Mutating a minibinder against a Blautia DUF551 protein

The starting design is a helical minibinder of 78 residues. It lays its first and fourth helices against the strands and loops of a DUF551 domain-containing protein from Blautia.

Target, possibly one domain of the protein: MRLIDADAFKEQVAGIAIKENLPADKCNALCELIEMQPTAGSWHKVADGDLPKGPYRSKRKFYCKERDHGYRILLYDDKGFYYYSCSLDIGIDNEQISAWMELPEYEEEKNG

Starting design: GFKFSEENLPIIIKILSEMKYIMEKLPEKDKKIAKRTIEMIENGDSKEEIIKYAKKNIKKSTRKSKSFIALVEKILSQ

Co-folded model of the target and the binder:
């Protein structure tokens, strides 16, 4: 997966749209697609001591790169990273996580 | 030994999958013990022997290792 900085990319898209006289509806569609992409430069490195901060009660989810595995969505609390499975909170040690980022919010489409 | 009921098979398979995932992240000494624990479960060894073996031999120094023990207890309660 390739990550981008959405704000910076939107500025570049806006510049191109002005230069090429791109219709507004196409510009809006591109901006919506950009909002759906993960952002580059949003990675927080666990080795730097950069850990998720509270509040934890909302059960915010984070996109994480595991050191020895691929990518995983995890929660975080005062005991560290974890996920819910098999009716248990299953912990992962912080040193097993290379980096994390906040997930973008997405609203479900409404039908009819 | 013991045997799992067929109606619980989907949750048993999921618990085993999580146990194997955590096993790969344990230190080598604990990984060998976790591997044997899983083999004892798959072979249908006695629940008391499995729990005693895992709890005696796995160092509970991390959240990850405590999670493995919790999964052992969970699968044996099925």
């Amino acid at each position: 997966m390739r990550l981008i900085d959405a704000d910076a990319f939107k500025e570049q898209v806006a510049g191109i749209a002005i230069k090429e006289n791109l219709p507004a509806d196409k510009c809006n569609a591109l901006c919506e697609l950009i909002e759906m992409q993960p952002t580059a430069g949003s990675w927080h490195k666990v080795a730097d001591g950069d850990l998720p901060k509270g509040p934890y009660r909302s059960k915010r989810k984070f996109y994480c790169k595991e050191r020895d595995h691929g990518y995983r969505i995890l929660l975080y609390d005062d005991k560290g990273f974890y996920y819910y499975s098999c009716s248990l909170d299953i912990g992962i040690d912080n040193e097993q996580i290379s980096a994390w980022m906040e997930l973008p919010e997405y609203e479900e489409e409404k039908n009819g | 030994g013991f045997k799992f009921s067929e109606e619980n098979l989907p949750i048993i398979i999921k618990i085993l999958s999580e146990m194997k995932y955590i096993m790969e992240k344990l230190p080598e000494k604990d990984k060998k013990i976790a591997k044997r624990t899983i083999e004892m479960i798959e072979n249908g060894d006695s629940k008391e022997e499995i729990i005693k073996y895992a709890k005696k031999n796995i160092k509970k120094s991390t959240r990850k290792s405590k999670s493995f023990i919790a999964l052992v207890e969970k699968i044996l309660s099925q």

From helix 1, binder Glu18, Tyr21 and Lys25 make polar contacts with the target's strands. From helix 4, binder Arg63 and Lys64 pair with target aspartates, while Ala70 and Leu71 lie against target Leu88. All structures and binding verdicts here come from computation rather than experiment. Each mutant is built on and compared with the template, the best design so far, and every mutation is in the binder.

Q: Lys74, on helix 4, only grazes target Cys86, Ser87 and Leu88. What does Lys74Ile do?

A: The mutant ranks far worse and cannot be placed reliably on the target. Such light contacts do not explain so large a loss.

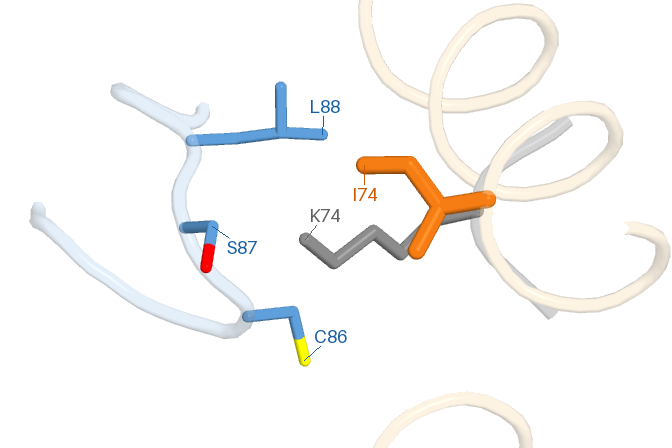
Lys74Ile near Cys86, Ser87 and Leu88, with the old side chain gray, the new one orange and target residues blue. Here and below, any dashes link polar atoms that lie close in one sampled model; some don't hold up in repeat predictions, and the text doesn't count them.

Q: Glu18 hydrogen-bonds to target Tyr83 and Ser85 and rests against Ile90. How does Glu18Leu fare?

A: It is heavily disfavored by the calculation, and its binding mode is uncertain. Leucine cannot accept hydrogen bonds from those target hydroxyls, which probably accounts for the drop.

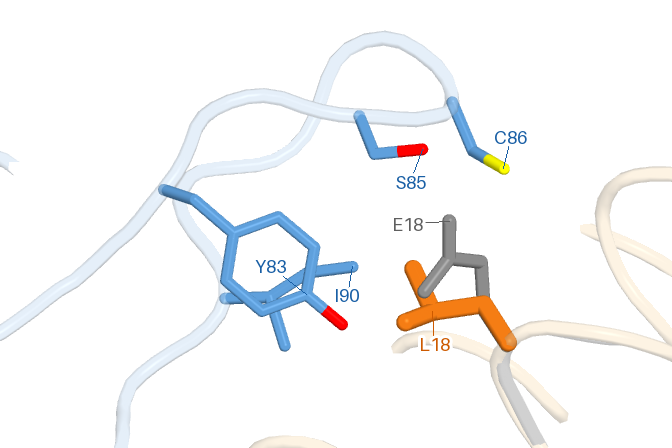
Glu18Leu laid onto the template's pose, with target Tyr83, Ser85, Cys86 and Ile90.

Q: Lys14, on helix 1, leans on target Cys86. Ser67, on helix 4, touches target Ile90 and hydrogen-bonds to the backbone of Gly91. What about Lys14Tyr/Ser67Met?

A: This is expected to be a much weaker binder, and no dependable pose emerges. Methionine lacks serine's hydroxyl and tyrosine adds a rigid ring, so either could be responsible.

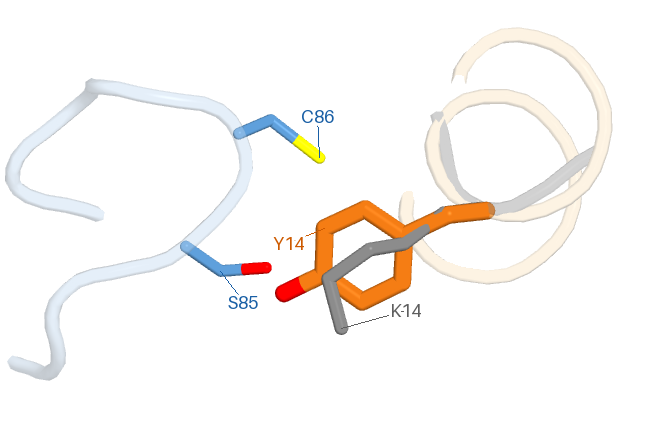
Lys14Tyr laid onto the template's pose, beside target Ser85 and Cys86.

Q: Arg63 forms a salt bridge with target Asp77, hydrogen-bonds to the backbone of Lys79 and Gly80, and touches Tyr82 and Gly91. With Ser67 again giving up its bond to Gly91, where does Arg63Tyr/Ser67Met land?

A: It ranks far worse, with no trustworthy placement. Losing the charge pair may hurt, as may crowding at position 67.

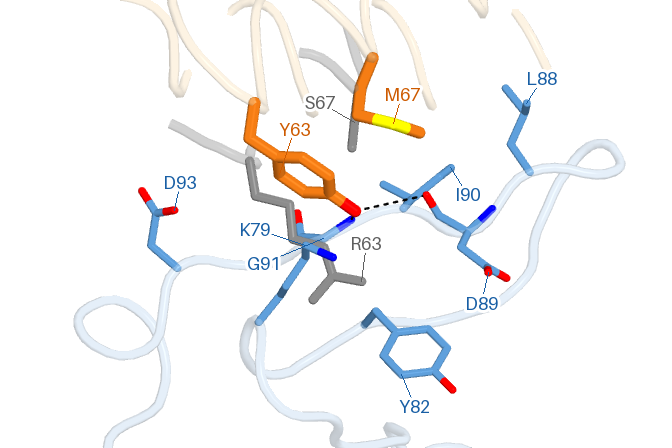
Arg63Tyr/Ser67Met among target Lys79, Tyr82, Ile90, Gly91 and Asp93.

Q: Return to Glu18 and its bonds to target Tyr83 and Ser85. What happens with Glu18Trp?

A: The calculation strongly disfavors it and leaves the pose unresolved. Like leucine, tryptophan is a poor hydrogen-bond acceptor, suggesting that this site needs the carboxylate more than hydrophobic surface.

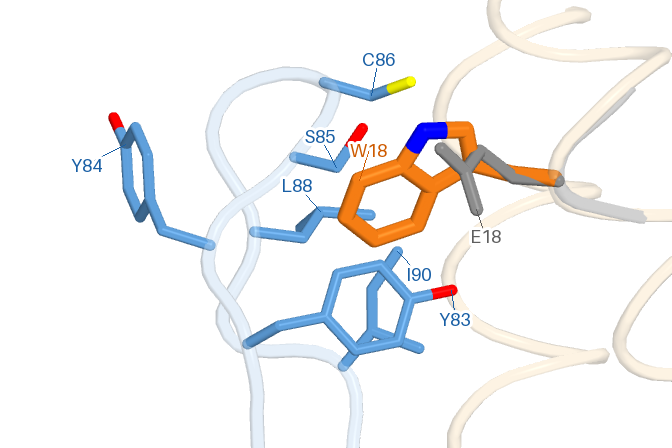
Glu18Trp laid onto the template's pose, with target Tyr83, Tyr84, Ser85 and Ile90.

Q: Tyr21 hydrogen-bonds to target Glu66 and Arg72 and lies against His69, Tyr83 and Ile92, while Ser67 bonds to target Gly91. How about Tyr21Asn/Ser67Asp?

A: A much weaker binder is expected, its position on the target unclear. Asparagine lacks the ring's reach, and aspartate may put a charge too near the target backbone, but the effects cannot be separated.

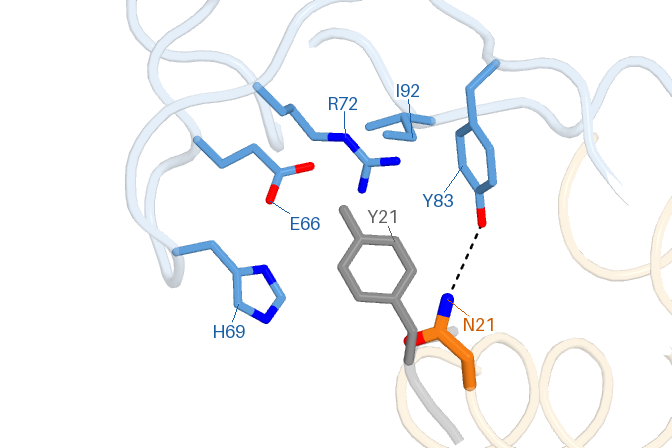
Tyr21Asn with target Glu66, His69, Arg72, Tyr83 and Ile92.

Q: Leu71 nestles against target Cys86, Leu88 and Ile90, and Lys74 skims the same patch. What comes of Leu71Ile/Lys74Glu?

A: It ranks far worse and yields no convincing complex. Isoleucine's branch near the backbone may spoil the fit, though Lys74 has already proved sensitive on its own.

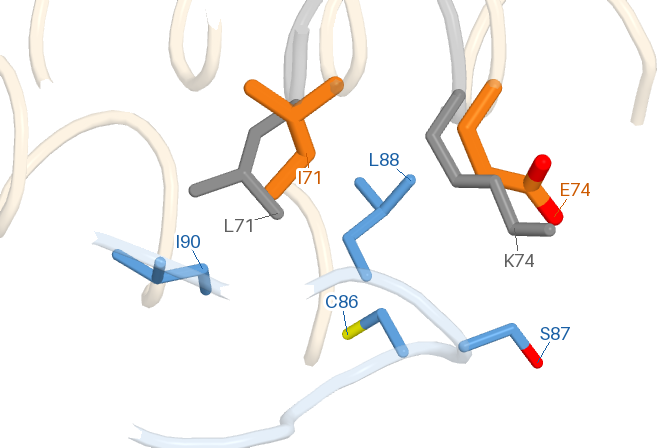
Leu71Ile/Lys74Glu facing target Cys86, Ser87, Leu88 and Ile90.

Q: Ile15, on helix 1, contacts target Cys86, and Thr62, in the loop before helix 4, brushes target Asp93. What is the verdict on Ile15Asp/Thr62Asp?

A: The pair is sharply disfavored, and the docking is uncertain. One aspartate replaces a hydrophobic contact and the other sits near a like charge, both plausible costs.

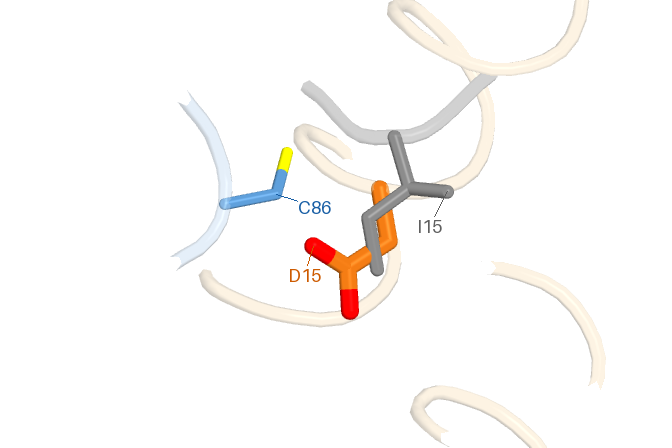
Ile15Asp next to target Cys86.

Q: Tyr21 offers its hydroxyl to target Glu66 and Arg72, and Lys64, on helix 4, makes a salt bridge with target Asp93. How does Tyr21Phe/Lys64His compare?

A: It ranks worse, again without a reliable pose. The ring survives at 21 but the hydroxyl does not, and histidine is shorter than lysine and mostly neutral. Either change might matter.

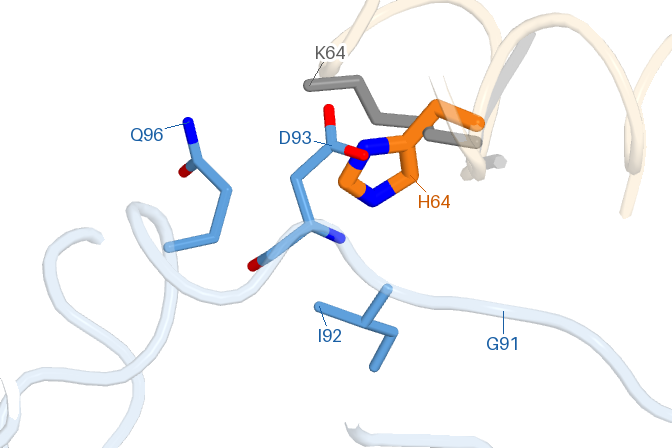
Lys64His near target Gly91, Ile92, Asp93 and Gln96.

Q: Lys14 has target Cys86 as its partner. What does Lys14Ile do alone?

A: Predicted binding is much weaker, with no settled arrangement. Both isoleucine and the earlier tyrosine discard a flexible, charged side chain, which may matter here, although the Cys86 contact does not show why.

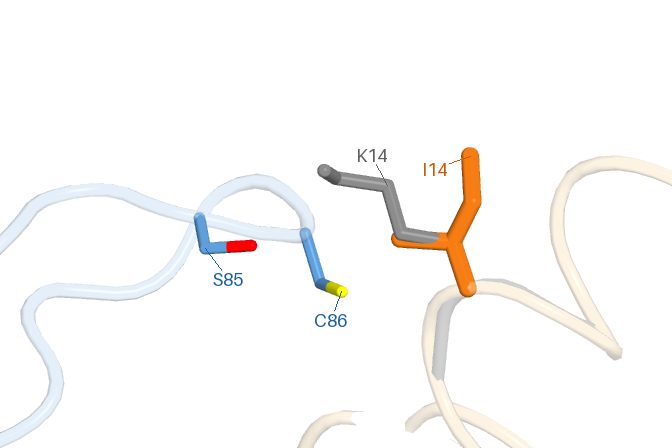
Lys14Ile laid onto the template's pose, beside target Ser85 and Cys86.

Q: Lys25 pairs with target Glu66 and touches His69 and Gln96, while Arg63 pairs with target Asp77. What follows from Lys25Glu/Arg63Gly?

A: The mutant is disfavored by the calculation, and its pose is in doubt. Neither salt bridge can form, and glycine may also loosen helix 4. The starting design is still the template.

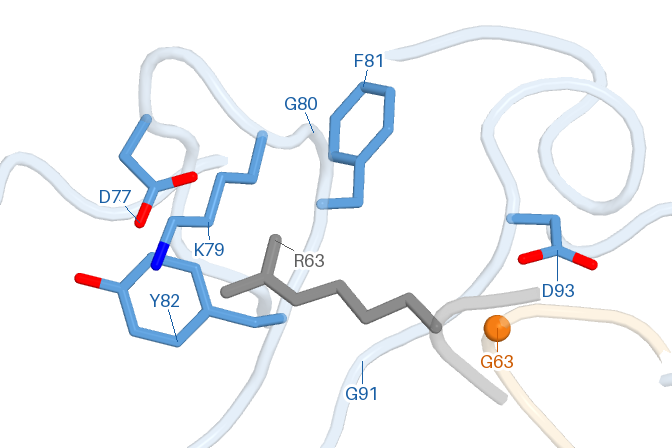
Arg63Gly laid onto the template's pose, with target Asp77, Lys79, Gly80 and Tyr82.

Q: Ile12, on helix 1, has no lasting contact with the target, and Lys25 reaches target Glu66, His69 and Gln96. How does Ile12Val/Lys25Arg do?

A: It ranks better and becomes the template. Val12 stays clear of the target, while Arg25 hydrogen-bonds to His69 in place of the Glu66 salt bridge. Elsewhere, binder Lys74 settles against target Cys86, and Arg63 loses its bond to the Lys79 backbone. The gain could come from the new bond or from a subtle shift within the binder.

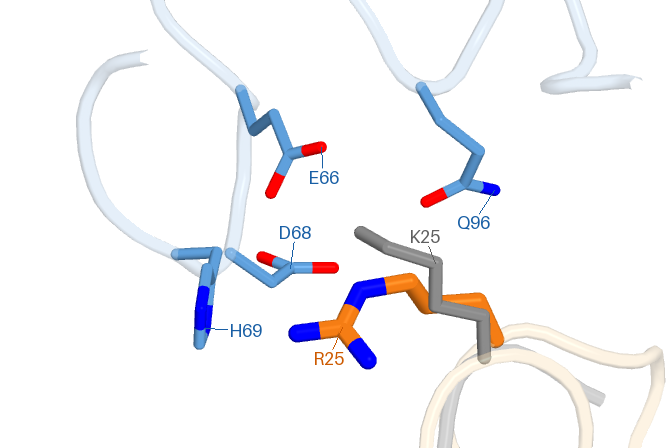
Lys25Arg with target Glu66, Asp68, His69 and Gln96.

Q: In this template Thr62 rests on target Asp93, and Lys64 forms a salt bridge with it. What about Thr62Ser/Lys64Gln?

A: This is expected to be a stronger binder, and both mutations carry forward. Ser62 meets Asp93 only lightly, while Gln64 touches target Ile92 and hydrogen-bonds to the Asp93 backbone. Binder Tyr21 loses its bond to target Arg72, and Leu71 and Lys74 ease off Cys86. The backbone bond may outweigh an exposed salt bridge, but neither mutation is tested alone.

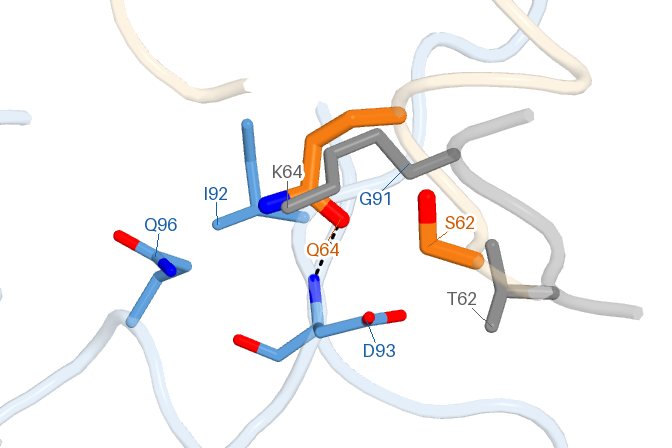
Thr62Ser/Lys64Gln beside target Gly91, Ile92, Asp93 and Gln96.

Q: Arg25 now forms a salt bridge with target Glu66 and touches His69. What does the reversion Arg25Lys bring?

A: The calculation favors it, making this the new template. Lys25 keeps the salt bridge, lies against target Ile92 and Gln96, and hydrogen-bonds to Gln96 through its own backbone. Lysine may fit a little more snugly in this setting.

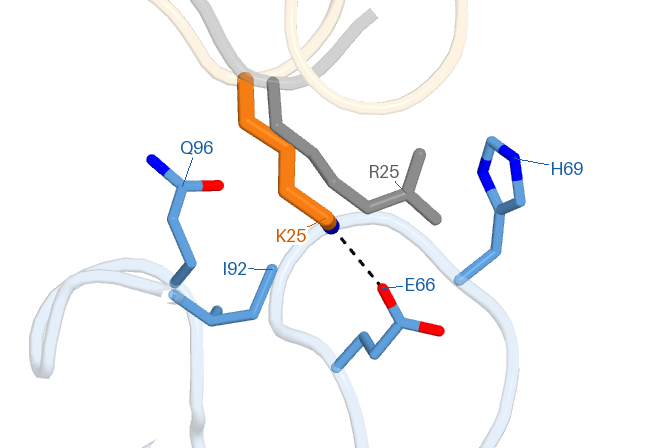
Arg25Lys with target Glu66, His69, Ile92 and Gln96.

Q: Arg63 pairs with target Asp77 and touches Lys79, Tyr82 and Gly91, while Lys74 hovers by target Cys86, Ser87 and Leu88. How does Arg63Tyr/Lys74Ile fare on this template?

A: It ranks worse. Tyr63 hydrogen-bonds to Asp77, spreads across target Lys79 through Tyr82, and bonds to Asp93 through its backbone. Ile74 meets Leu88. Binder Tyr21 regains its bond to target Arg72, but Glu18 draws back from Ser85. The added contact may not repay the lost salt bridge, though Lys74Ile, harmful alone earlier, could be the cause.

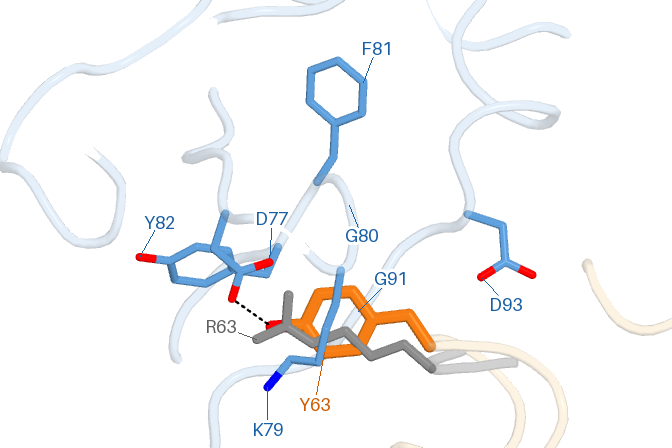
Arg63Tyr among target Asp77, Lys79, Gly80, Phe81 and Tyr82.

Q: Lys25 engages target Glu66, Ile92 and Gln96, whereas Lys52, on helix 3, has no regular partner on the target. What does Lys25Arg/Lys52Glu change?

A: The ranking is about level, so the template stays. Arg25 keeps the salt bridge and the Gln96 bond, trading Ile92 for His69, and Glu52 stays off the interface. Either positive residue seems workable at 25, so lysine's earlier edge may depend on context.

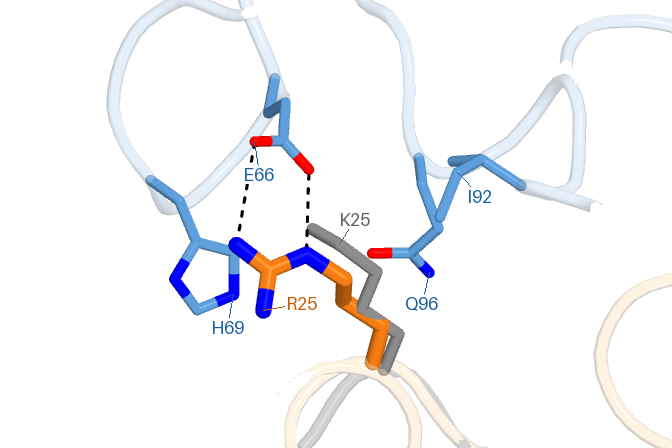
Lys25Arg near target Glu66, His69, Ile92 and Gln96.

The best design overall is the template produced by Arg25Lys, which differs from the start by Ile12Val/Thr62Ser/Lys64Gln. It ranks far better than the starting design, and its interface is predicted with confidence. In the final model, Ser62 and Gln64 both hydrogen-bond to target Asp93.

Final design: GFKFSEENLPIVIKILSEMKYIMEKLPEKDKKIAKRTIEMIENGDSKEEIIKYAKKNIKKSSRQSKSFIALVEKILSQ

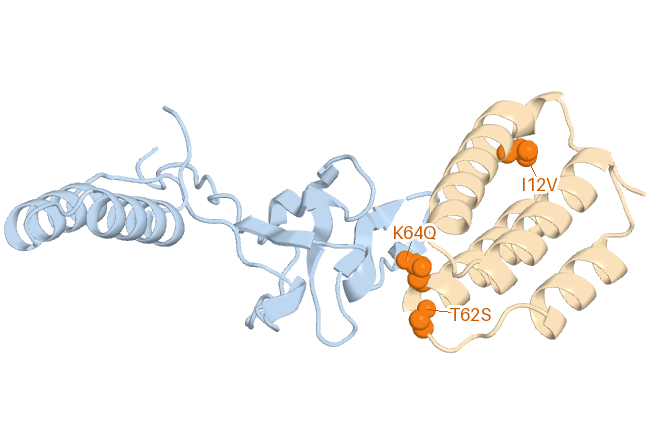
The whole final complex, with the target pale blue, the binder pale orange and the side chains that differ from the start as orange spheres.

So what does this target want? On binder helix 1, the predictions favor glutamate at 18 for target Tyr83 and Ser85, tyrosine at 21 for Glu66 and its neighbors, and lysine or arginine at 25 to pair with Glu66. On and just before helix 4, they favor arginine at 63 for target Asp77, neutral polar residues at 62 and 64 for Asp93, and serine at 67 for the Gly91 backbone. Binder Ile15, Ile22, Ala70 and Leu71 supply hydrophobic cover for target Cys86, Leu88 and Ile90.

The clearest things to avoid, each disfavored as a single mutation, are leucine or tryptophan at 18 and isoleucine at 14 or 74, where lysine is preferred despite its modest contacts. Mutants with methionine or aspartate at 67, aspartate at 15 and 62, or a replacement for Tyr21 or Arg63 also rank lower, but those changes always come in pairs, so their individual costs are less certain.